The target was a DUF433 domain-containing protein, and the sequence used may represent just one domain of it.

Target sequence: MFDKKCIVMQELLKRIVIDPEVMAGKPVIRGTRITVDLVLELLAAGMSPEEISQDYRISIEDIRAVLLYAARGSHLDFPGLRSSGRSF

The site was largely helical. It included the nonpolar target residues L40, L43, A44, L67, L68 and A71, a loop from G46 to S48, and the charged E51, E61 and R64. The binder was a helical minibinder of 84 residues.

Starting binder sequence: SREERILLNRFLAPARKLLRIVYAIIKKKKRAGNMKAVRKLVSRGKELVQLVLEVAVNVGLINKEQERKIFEKMAKEVEERAAQ

Here is the predicted structure of the unmutated complex.
Amino acid sequence: MFDKKCIVMQELLKRIVIDPEVMAGKPVIRGTRITVDLVLELLAAGMSPEEISQDYRISIEDIRAVLLYAARGSHLDFPGLRSSGRSF
Amino acid sequence: SREERILLNRFLAPARKLLRIVYAIIKKKKRAGNMKAVRKLVSRGKELVQLVLEVAVNVGLINKEQERKIFEKMAKEVEERAAQ
């Protein structure tokens, strides 16, 4: 159980990448310019995972990866939301 | 087990961060007197909790019974926080 959880989480997290030349190094969904922060903002604004998936042509698994990535991060970088003082 | 509790607590953090966004929007809609939008946003907050919990089930941190119990607790918290 414990080892299986780590493997599942590691495989899901491969969908999130950081490349200094893509979106100024912000975490994005692999193969896209869609940031973790954008997906989180869309979810908070009322879009369903299905709507986001269809509109942005990403998978439900990509959205799950966004949520897992945010869970591992100590800070979320949302426009207009207070987080540990990080600025854009 | 301790490691599992730590992972679960960290996993719930994104739900709380998303809810802070929802609560900020609720506050704006309350000031504007738009209670229909407030009720929709409360429902949305519960949906965000459910979404995060479904990921926790998917990665094996909790089972379906635990998901149900945690959801009931967090949904009540969403309603209580939105009512302040």
């Amino acid at each position: 159980m414990f080892d299986k959880k780590c493997i599942v989480m590691q495989e899901l997290l491969k969908r999130i990448v950081i490349d200094p030349e893509v979106m100024a190094g912000k975490p994005v969904i692999r193969g896209t310019r869609i940031t973790v922060d954008l997906v989180l903002e869309l979810l908070a604004a009322g879009m369903s995972p299905e709507e986001i998936s269809q509109d942005y042509r990403i998978s439900i698994e990509d959205i799950r990866a966004v949520l897992l990535y945010a869970a591992r991060g100590s800070h979320l970088d949302f426009p207009g939301l207070r987080s540990s003082g990080r600025s854009f | 087990s301790r490691e599992e509790r730590i992972l679960l607590n960290r996993f719930l953090a994104p739900a709380r961060k998303l809810l802070r966004i929802v609560y900020a929007i609720i506050k704006k809609k309350k000031r504007a007197g738009n209670m229909k939008a407030v009720r929709k946003l409360v429902s949305r907050g519960k949906e965000l909790v459910q979404l995060v919990l479904e990921v926790a089930v998917n990665v094996g941190l909790i089972n379906k019974e635990q998901e149900r119990k945690i959801f009931e607790k967090m949904a009540k918290e969403v309603e209580e926080r939105a009512a302040q």

All structures and changes in binding were computed, and none was measured at the bench. Each variant was made from and compared with the working design, meaning the best one so far.

## Design 1: R44L

R44L, in binder helix 2, was predicted to impair binding. It replaced a positive side chain with a nonpolar one, but neither version could be placed reliably on the target, so contacts could not explain the result. The starting sequence remained the working design.

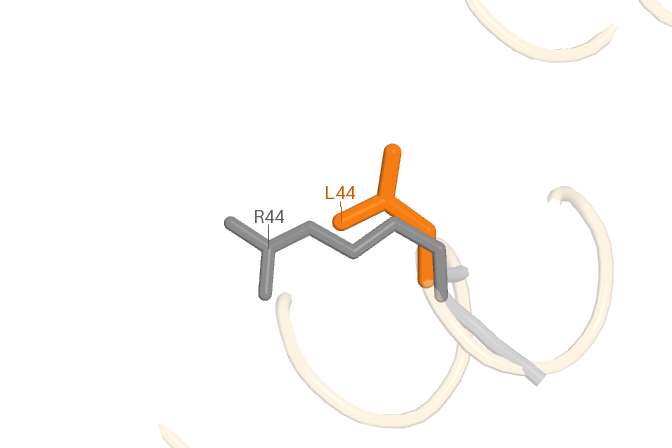
R44L, with the old binder overlaid on the new pose, the old side chain gray and the new one orange; target residues, blue in other close-ups, are too distant to be drawn. These views use one predicted model apiece and draw its polar contacts as dashes; the text goes by what most predictions agree on, which may be fewer bonds.

## Design 2: K17D and L48Q

With K17D in helix 1 and L48Q in helix 2, the modelled interaction got weaker. One edit reversed a charge and the other made a nonpolar position polar. The binder's placement was still uncertain, and neither edit could be blamed individually. Both were dropped.

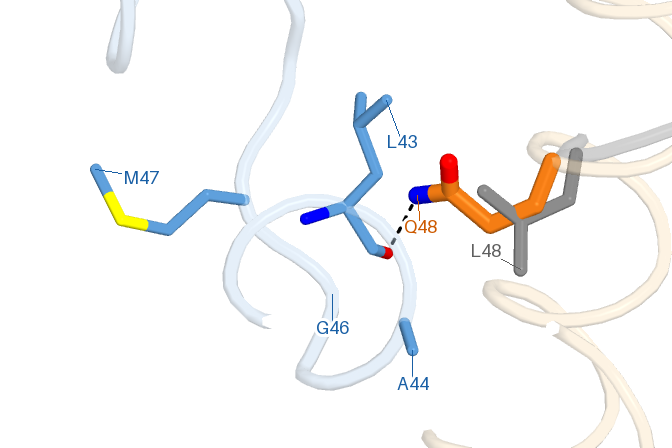
L48Q with target residues L43, A44, G46 and M47.

## Design 3: N58Q

N58Q, in helix 2, was predicted to improve binding. Where there had been no dependable binding geometry, binder Q58 now hydrogen-bonded to target E61 and R64. Glutamine carries the same amide as asparagine on a chain one carbon longer, and that reach probably let it engage both charged residues. This became the working design.

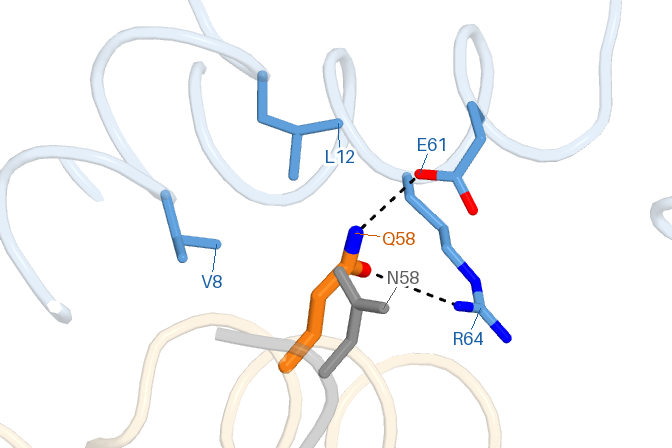
N58Q with target residues V8, L12, E61 and R64.

## Design 4: L51M

The helix 2 edit L51M was predicted to be deleterious and was not kept. Binder L51 had rested against target P49 and L67, whereas methionine retained only P49. The salt bridge from binder R44 to target E51 also disappeared. Branched leucine may have filled this nonpolar patch better than the slimmer, more flexible methionine.

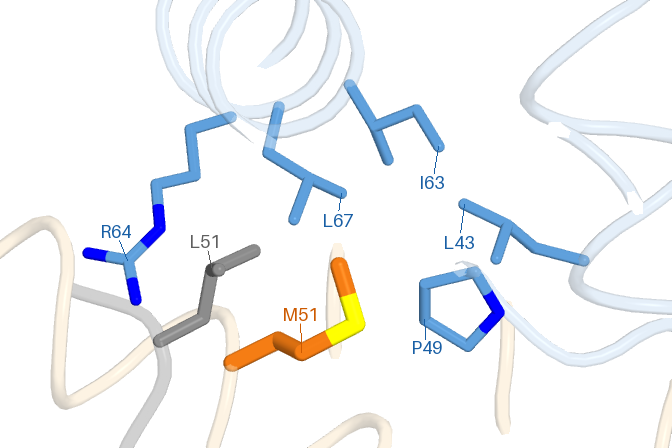
L51M with target residues L43, P49, I63, R64 and L67.

## Design 5: R39K and L51I

Together, R39K and L51I in helix 2 weakened the modelled interaction. Binder position 39 had no consistent partner with either side chain, and I51 met target P49 and L67 just as leucine had, so the contacts did not explain the loss. Isoleucine's branching near the backbone may have fitted less well, but the edits were not separated. Neither was retained.

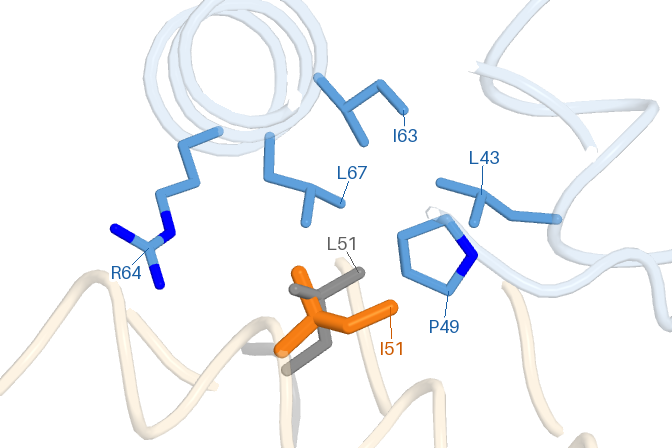
L51I with target residues L43, P49, I63, R64 and L67.

## Design 6: K17Y

K17Y, in helix 1, was predicted to be neutral. Neither lysine nor tyrosine held a lasting contact with the target. Elsewhere, binder L51 gained packing against target L43 while binder R44 lost its salt bridge to target E51, changes that may have offset each other. The working design kept K17.

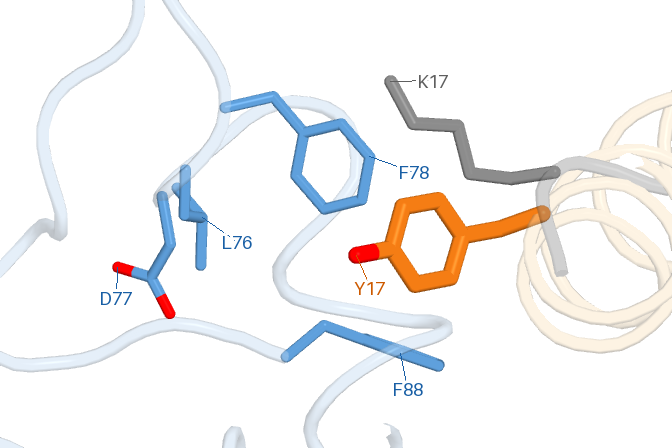
K17Y with target residues L76, D77, F78 and F88.

## Design 7: I21G

With I21G in helix 1, the modelled interaction got much stronger. Isoleucine had pressed against target A44, which glycine only grazed. However, binder V22 gained a backbone-to-backbone hydrogen bond with that alanine, binder I25 settled against target A45, and binder R44 against target S48. Removing a bulky, branched side chain probably let the helix approach more closely. I21G joined N58Q in the working design.

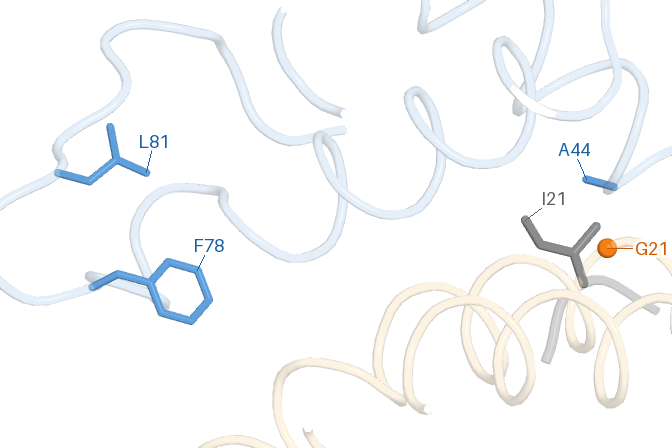
I21G with target residues A44, F78 and L81.

## Design 8: L7I

L7I, in helix 1, left predicted binding about the same. Leucine had only brushed target L76, and isoleucine had no regular partner, so there was apparently little to lose in this pose. The edit was not carried forward.

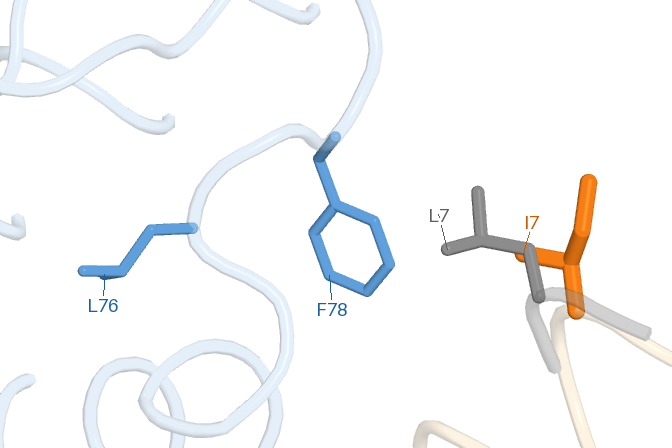
L7I with target residues L76 and F78.

## Design 9: R10K and I25R

The helix 1 pair R10K and I25R was predicted to be neutral. Binder R10 had lain against target H75 and L76; lysine kept only H75 but added a hydrogen bond to it. Binder R25 preserved the packing on target A45 and hydrogen-bonded to its backbone. The new polar contacts brought no evident net gain, and both edits were set aside.

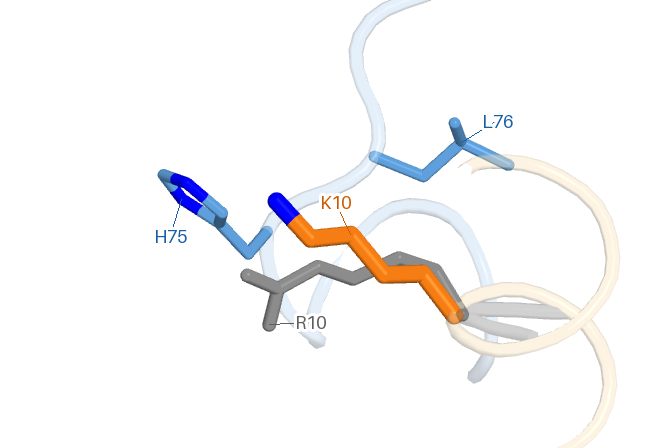
R10K with target residues H75 and L76.

## Design 10: R44L

R44L, now made alongside the retained I21G and N58Q, was predicted to impair binding severely. Arginine had formed a salt bridge with target E51 and a hydrogen bond to the backbone of target G46. Leucine lay against the target's G46 to S48 loop but could supply neither polar interaction.

Binder V22 also lost its hydrogen bond and packing with target A44, although binder K17 gained a hydrogen bond to the backbone of target L76. Arginine's charged tip probably helped hold this end of the interface in position. R44 stayed.

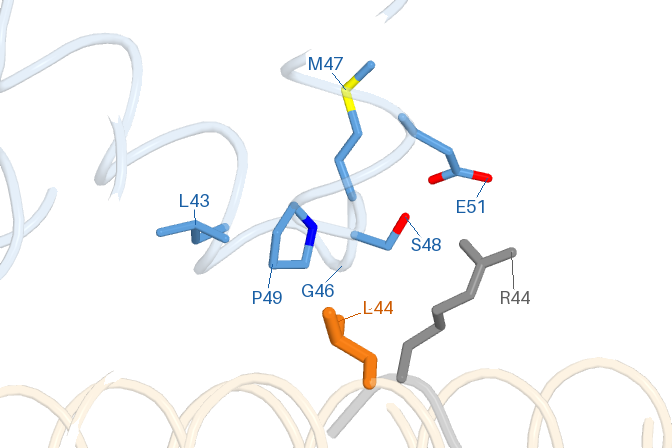
R44L with target residues L43, G46, M47, S48, P49 and E51.

## Design 11: R10K

On its own, R10K made no appreciable difference to the modelled interaction. Arginine's packing against target H75 and L76 gave way to a glancing contact with target A71, suggesting that the lost contacts had contributed little. The working design was unchanged.

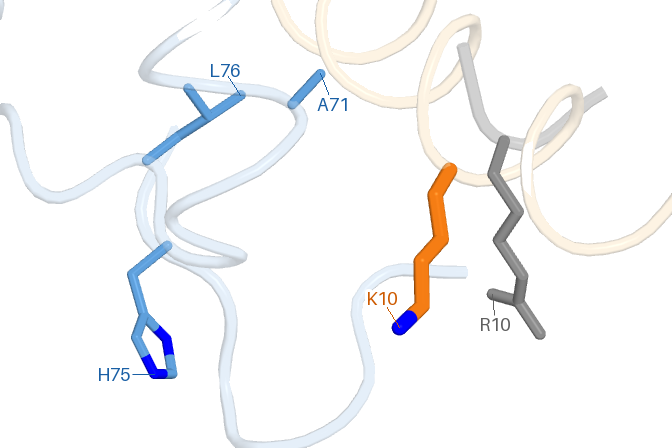
R10K with target residues A71, H75 and L76.

## Design 12: E54W

E54W, in helix 2, was predicted to be strongly deleterious. Glutamate had formed a salt bridge with target R64, and with tryptophan the binder could no longer be positioned with confidence. The lost negative charge, the bulk of the ring, or both may have been responsible. The edit was discarded.

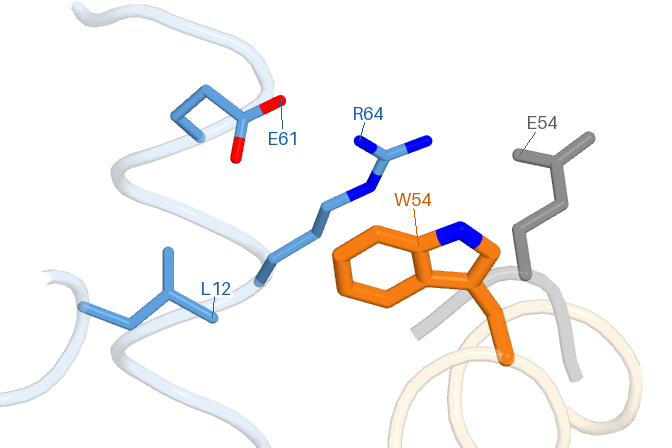
E54W with target residues L12, E61 and R64.

## Design 13: P14L and V22I

Combining P14L and V22I in helix 1 was predicted to improve binding greatly. Binder L14 kept proline's contacts with target A70 and A71 and also reached target L67. Binder I22 retained the hydrogen bond and packing with target A44 and added target G46. Elsewhere, binder L7 gained packing against target A71 and R72, and binder R10 against target A71. Binder L18 lost contact with target L43, while binder E47 no longer sat near the like-charged target E50.

Proline lacks the backbone NH used in helical hydrogen bonding, so leucine may have both regularized the helix and covered more nonpolar surface. Neither edit was tested alone, however, and the credit belonged to the pair. Both entered the working design.

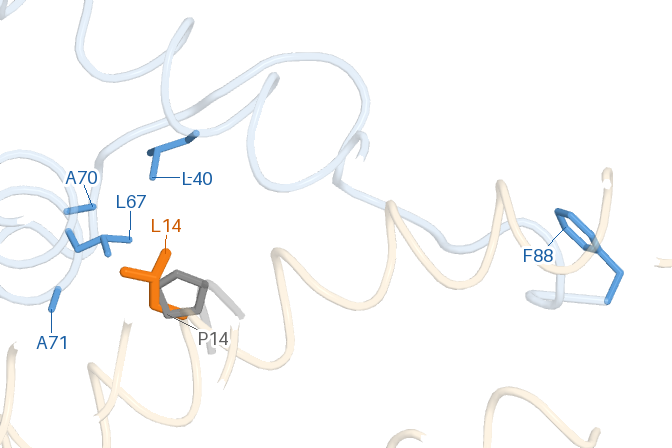
P14L with target residues L40, L67, A70, A71 and F88.

## Design 14: F11A and I25V

Predicted binding held roughly steady with F11A and I25V in helix 1. Phenylalanine had covered target L68 and A71, whereas alanine scarcely reached the latter. Binder V25 still met target A45, but binder V55 lost target L67. The contacts did not explain why this thinner packing was tolerated. Neither edit was adopted.

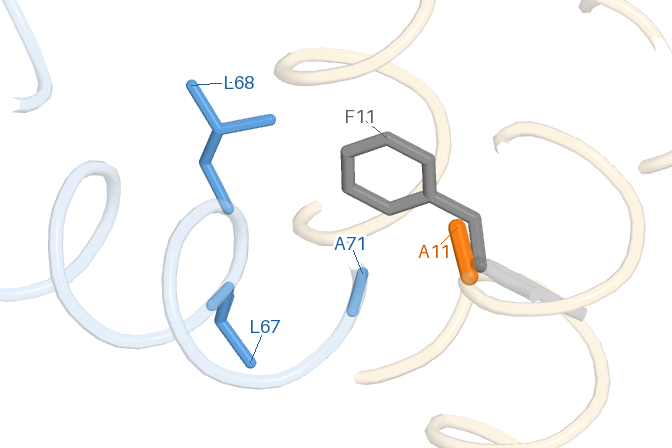
F11A with target residues L67, L68 and A71.

## Design 15: G21D and R44K

G21D in helix 1 and R44K in helix 2 were together predicted to be neutral. Aspartate sat against target A44, and binder I22 lost its backbone hydrogen bond there. Lysine kept the salt bridge to target E51 and packed against target G46, but gave up the hydrogen bond to it and the contact with target S48.

Set beside R44L, this suggested that positive charge mattered more than arginine itself. Position 21 also did not strictly need glycine, at least in this pairing. The working design kept G21 and R44.

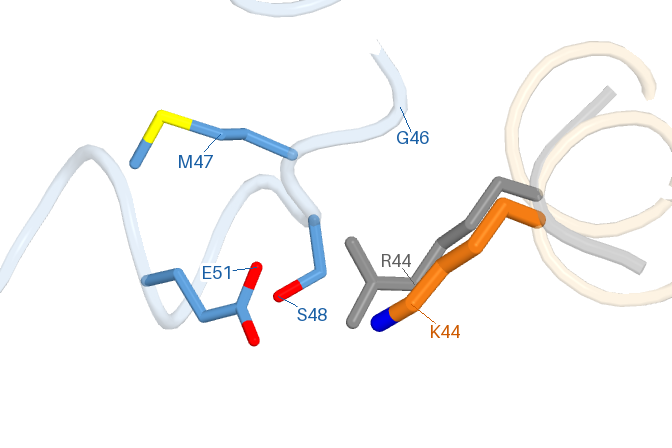
R44K with target residues G46, M47, S48 and E51.

## Design 16: E47Q and G60Q

The modelled interaction was essentially unchanged by E47Q in helix 2 and G60Q in a loop. Binder position 47 only skimmed target S48 before and after. Binder Q60 lay against target K4 and K5, where glycine had hardly reached K5, but contact with flexible lysines may have been worth little. The pair was not kept.

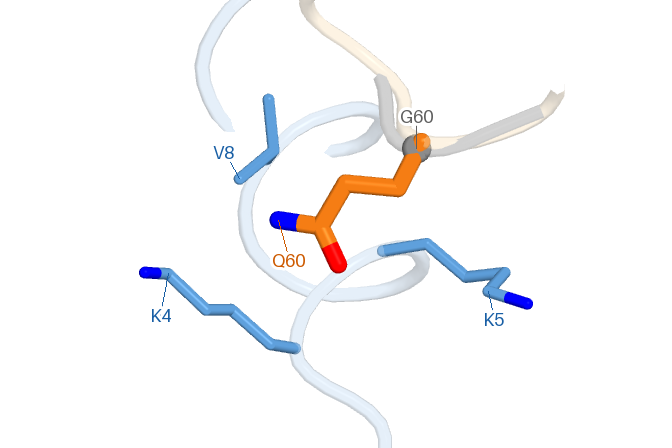
G60Q with target residues K4, K5 and V8.

## Design 17: A24K

A24K, in helix 1, was predicted to have no real effect. Neither side chain engaged the target consistently, so the added charge apparently found no partner. The working design retained alanine.

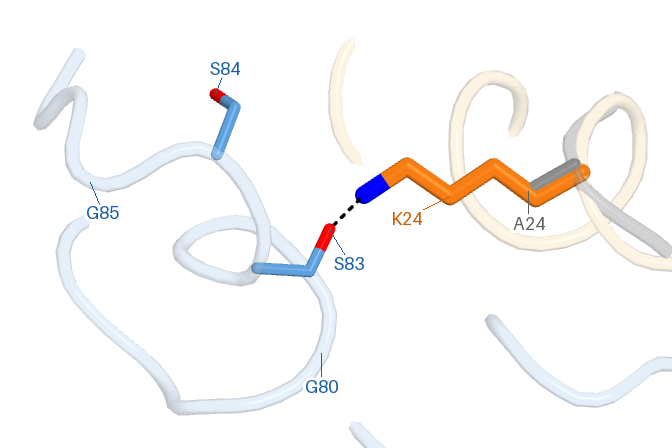
A24K with target residues G80, S83, S84 and G85.

## The best design and the target's preferences

Design 13 ranked best overall. It carried P14L, I21G, V22I and N58Q, had a confidently modelled interface, and was predicted to bind far better than the starting sequence.

Final binder sequence: SREERILLNRFLALARKLLRGIYAIIKKKKRAGNMKAVRKLVSRGKELVQLVLEVAVQVGLINKEQERKIFEKMAKEVEERAAQ

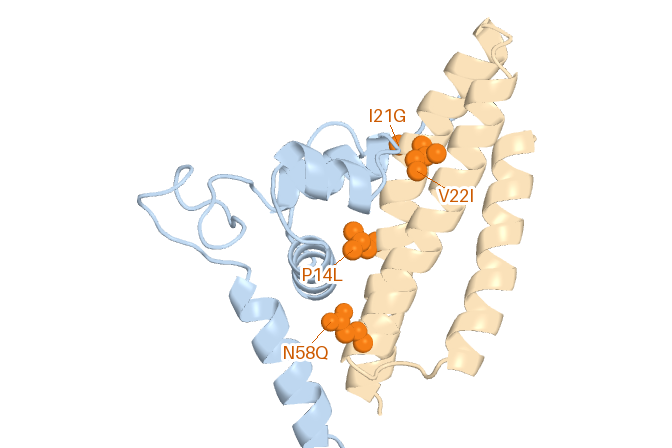
The whole final complex, with the target pale blue, the binder pale orange and the side chains that differ from the start as orange spheres.

The predictions favored two binder helices presenting a nonpolar face with polar partners around it. In helix 1, L7, F11 and L14 covered the target surface around A71, while L18, I22 and I25 met the region around target A44 and A45. In helix 2, L48 met target L43, and binder L51, V52 and V55 converged on target L67. Leucine at binder position 14 and isoleucine at 22 were favored as a pair, whereas positions 11 and 25 together tolerated smaller side chains.

The preferred polar groups were a positive side chain at binder position 44 for target E51, glutamate at 54 for target R64, and glutamine at 58 for target E61 and R64. Binder position 21, facing target A44, favored a small residue.

The predictions argued against isoleucine at binder position 21, leucine at 44, methionine at 51 and tryptophan at 54, and against the pairs K17D with L48Q and R39K with L51I. Extra contacts alone did not reliably strengthen the modelled interaction, which appeared to depend more on close fit and matched charges.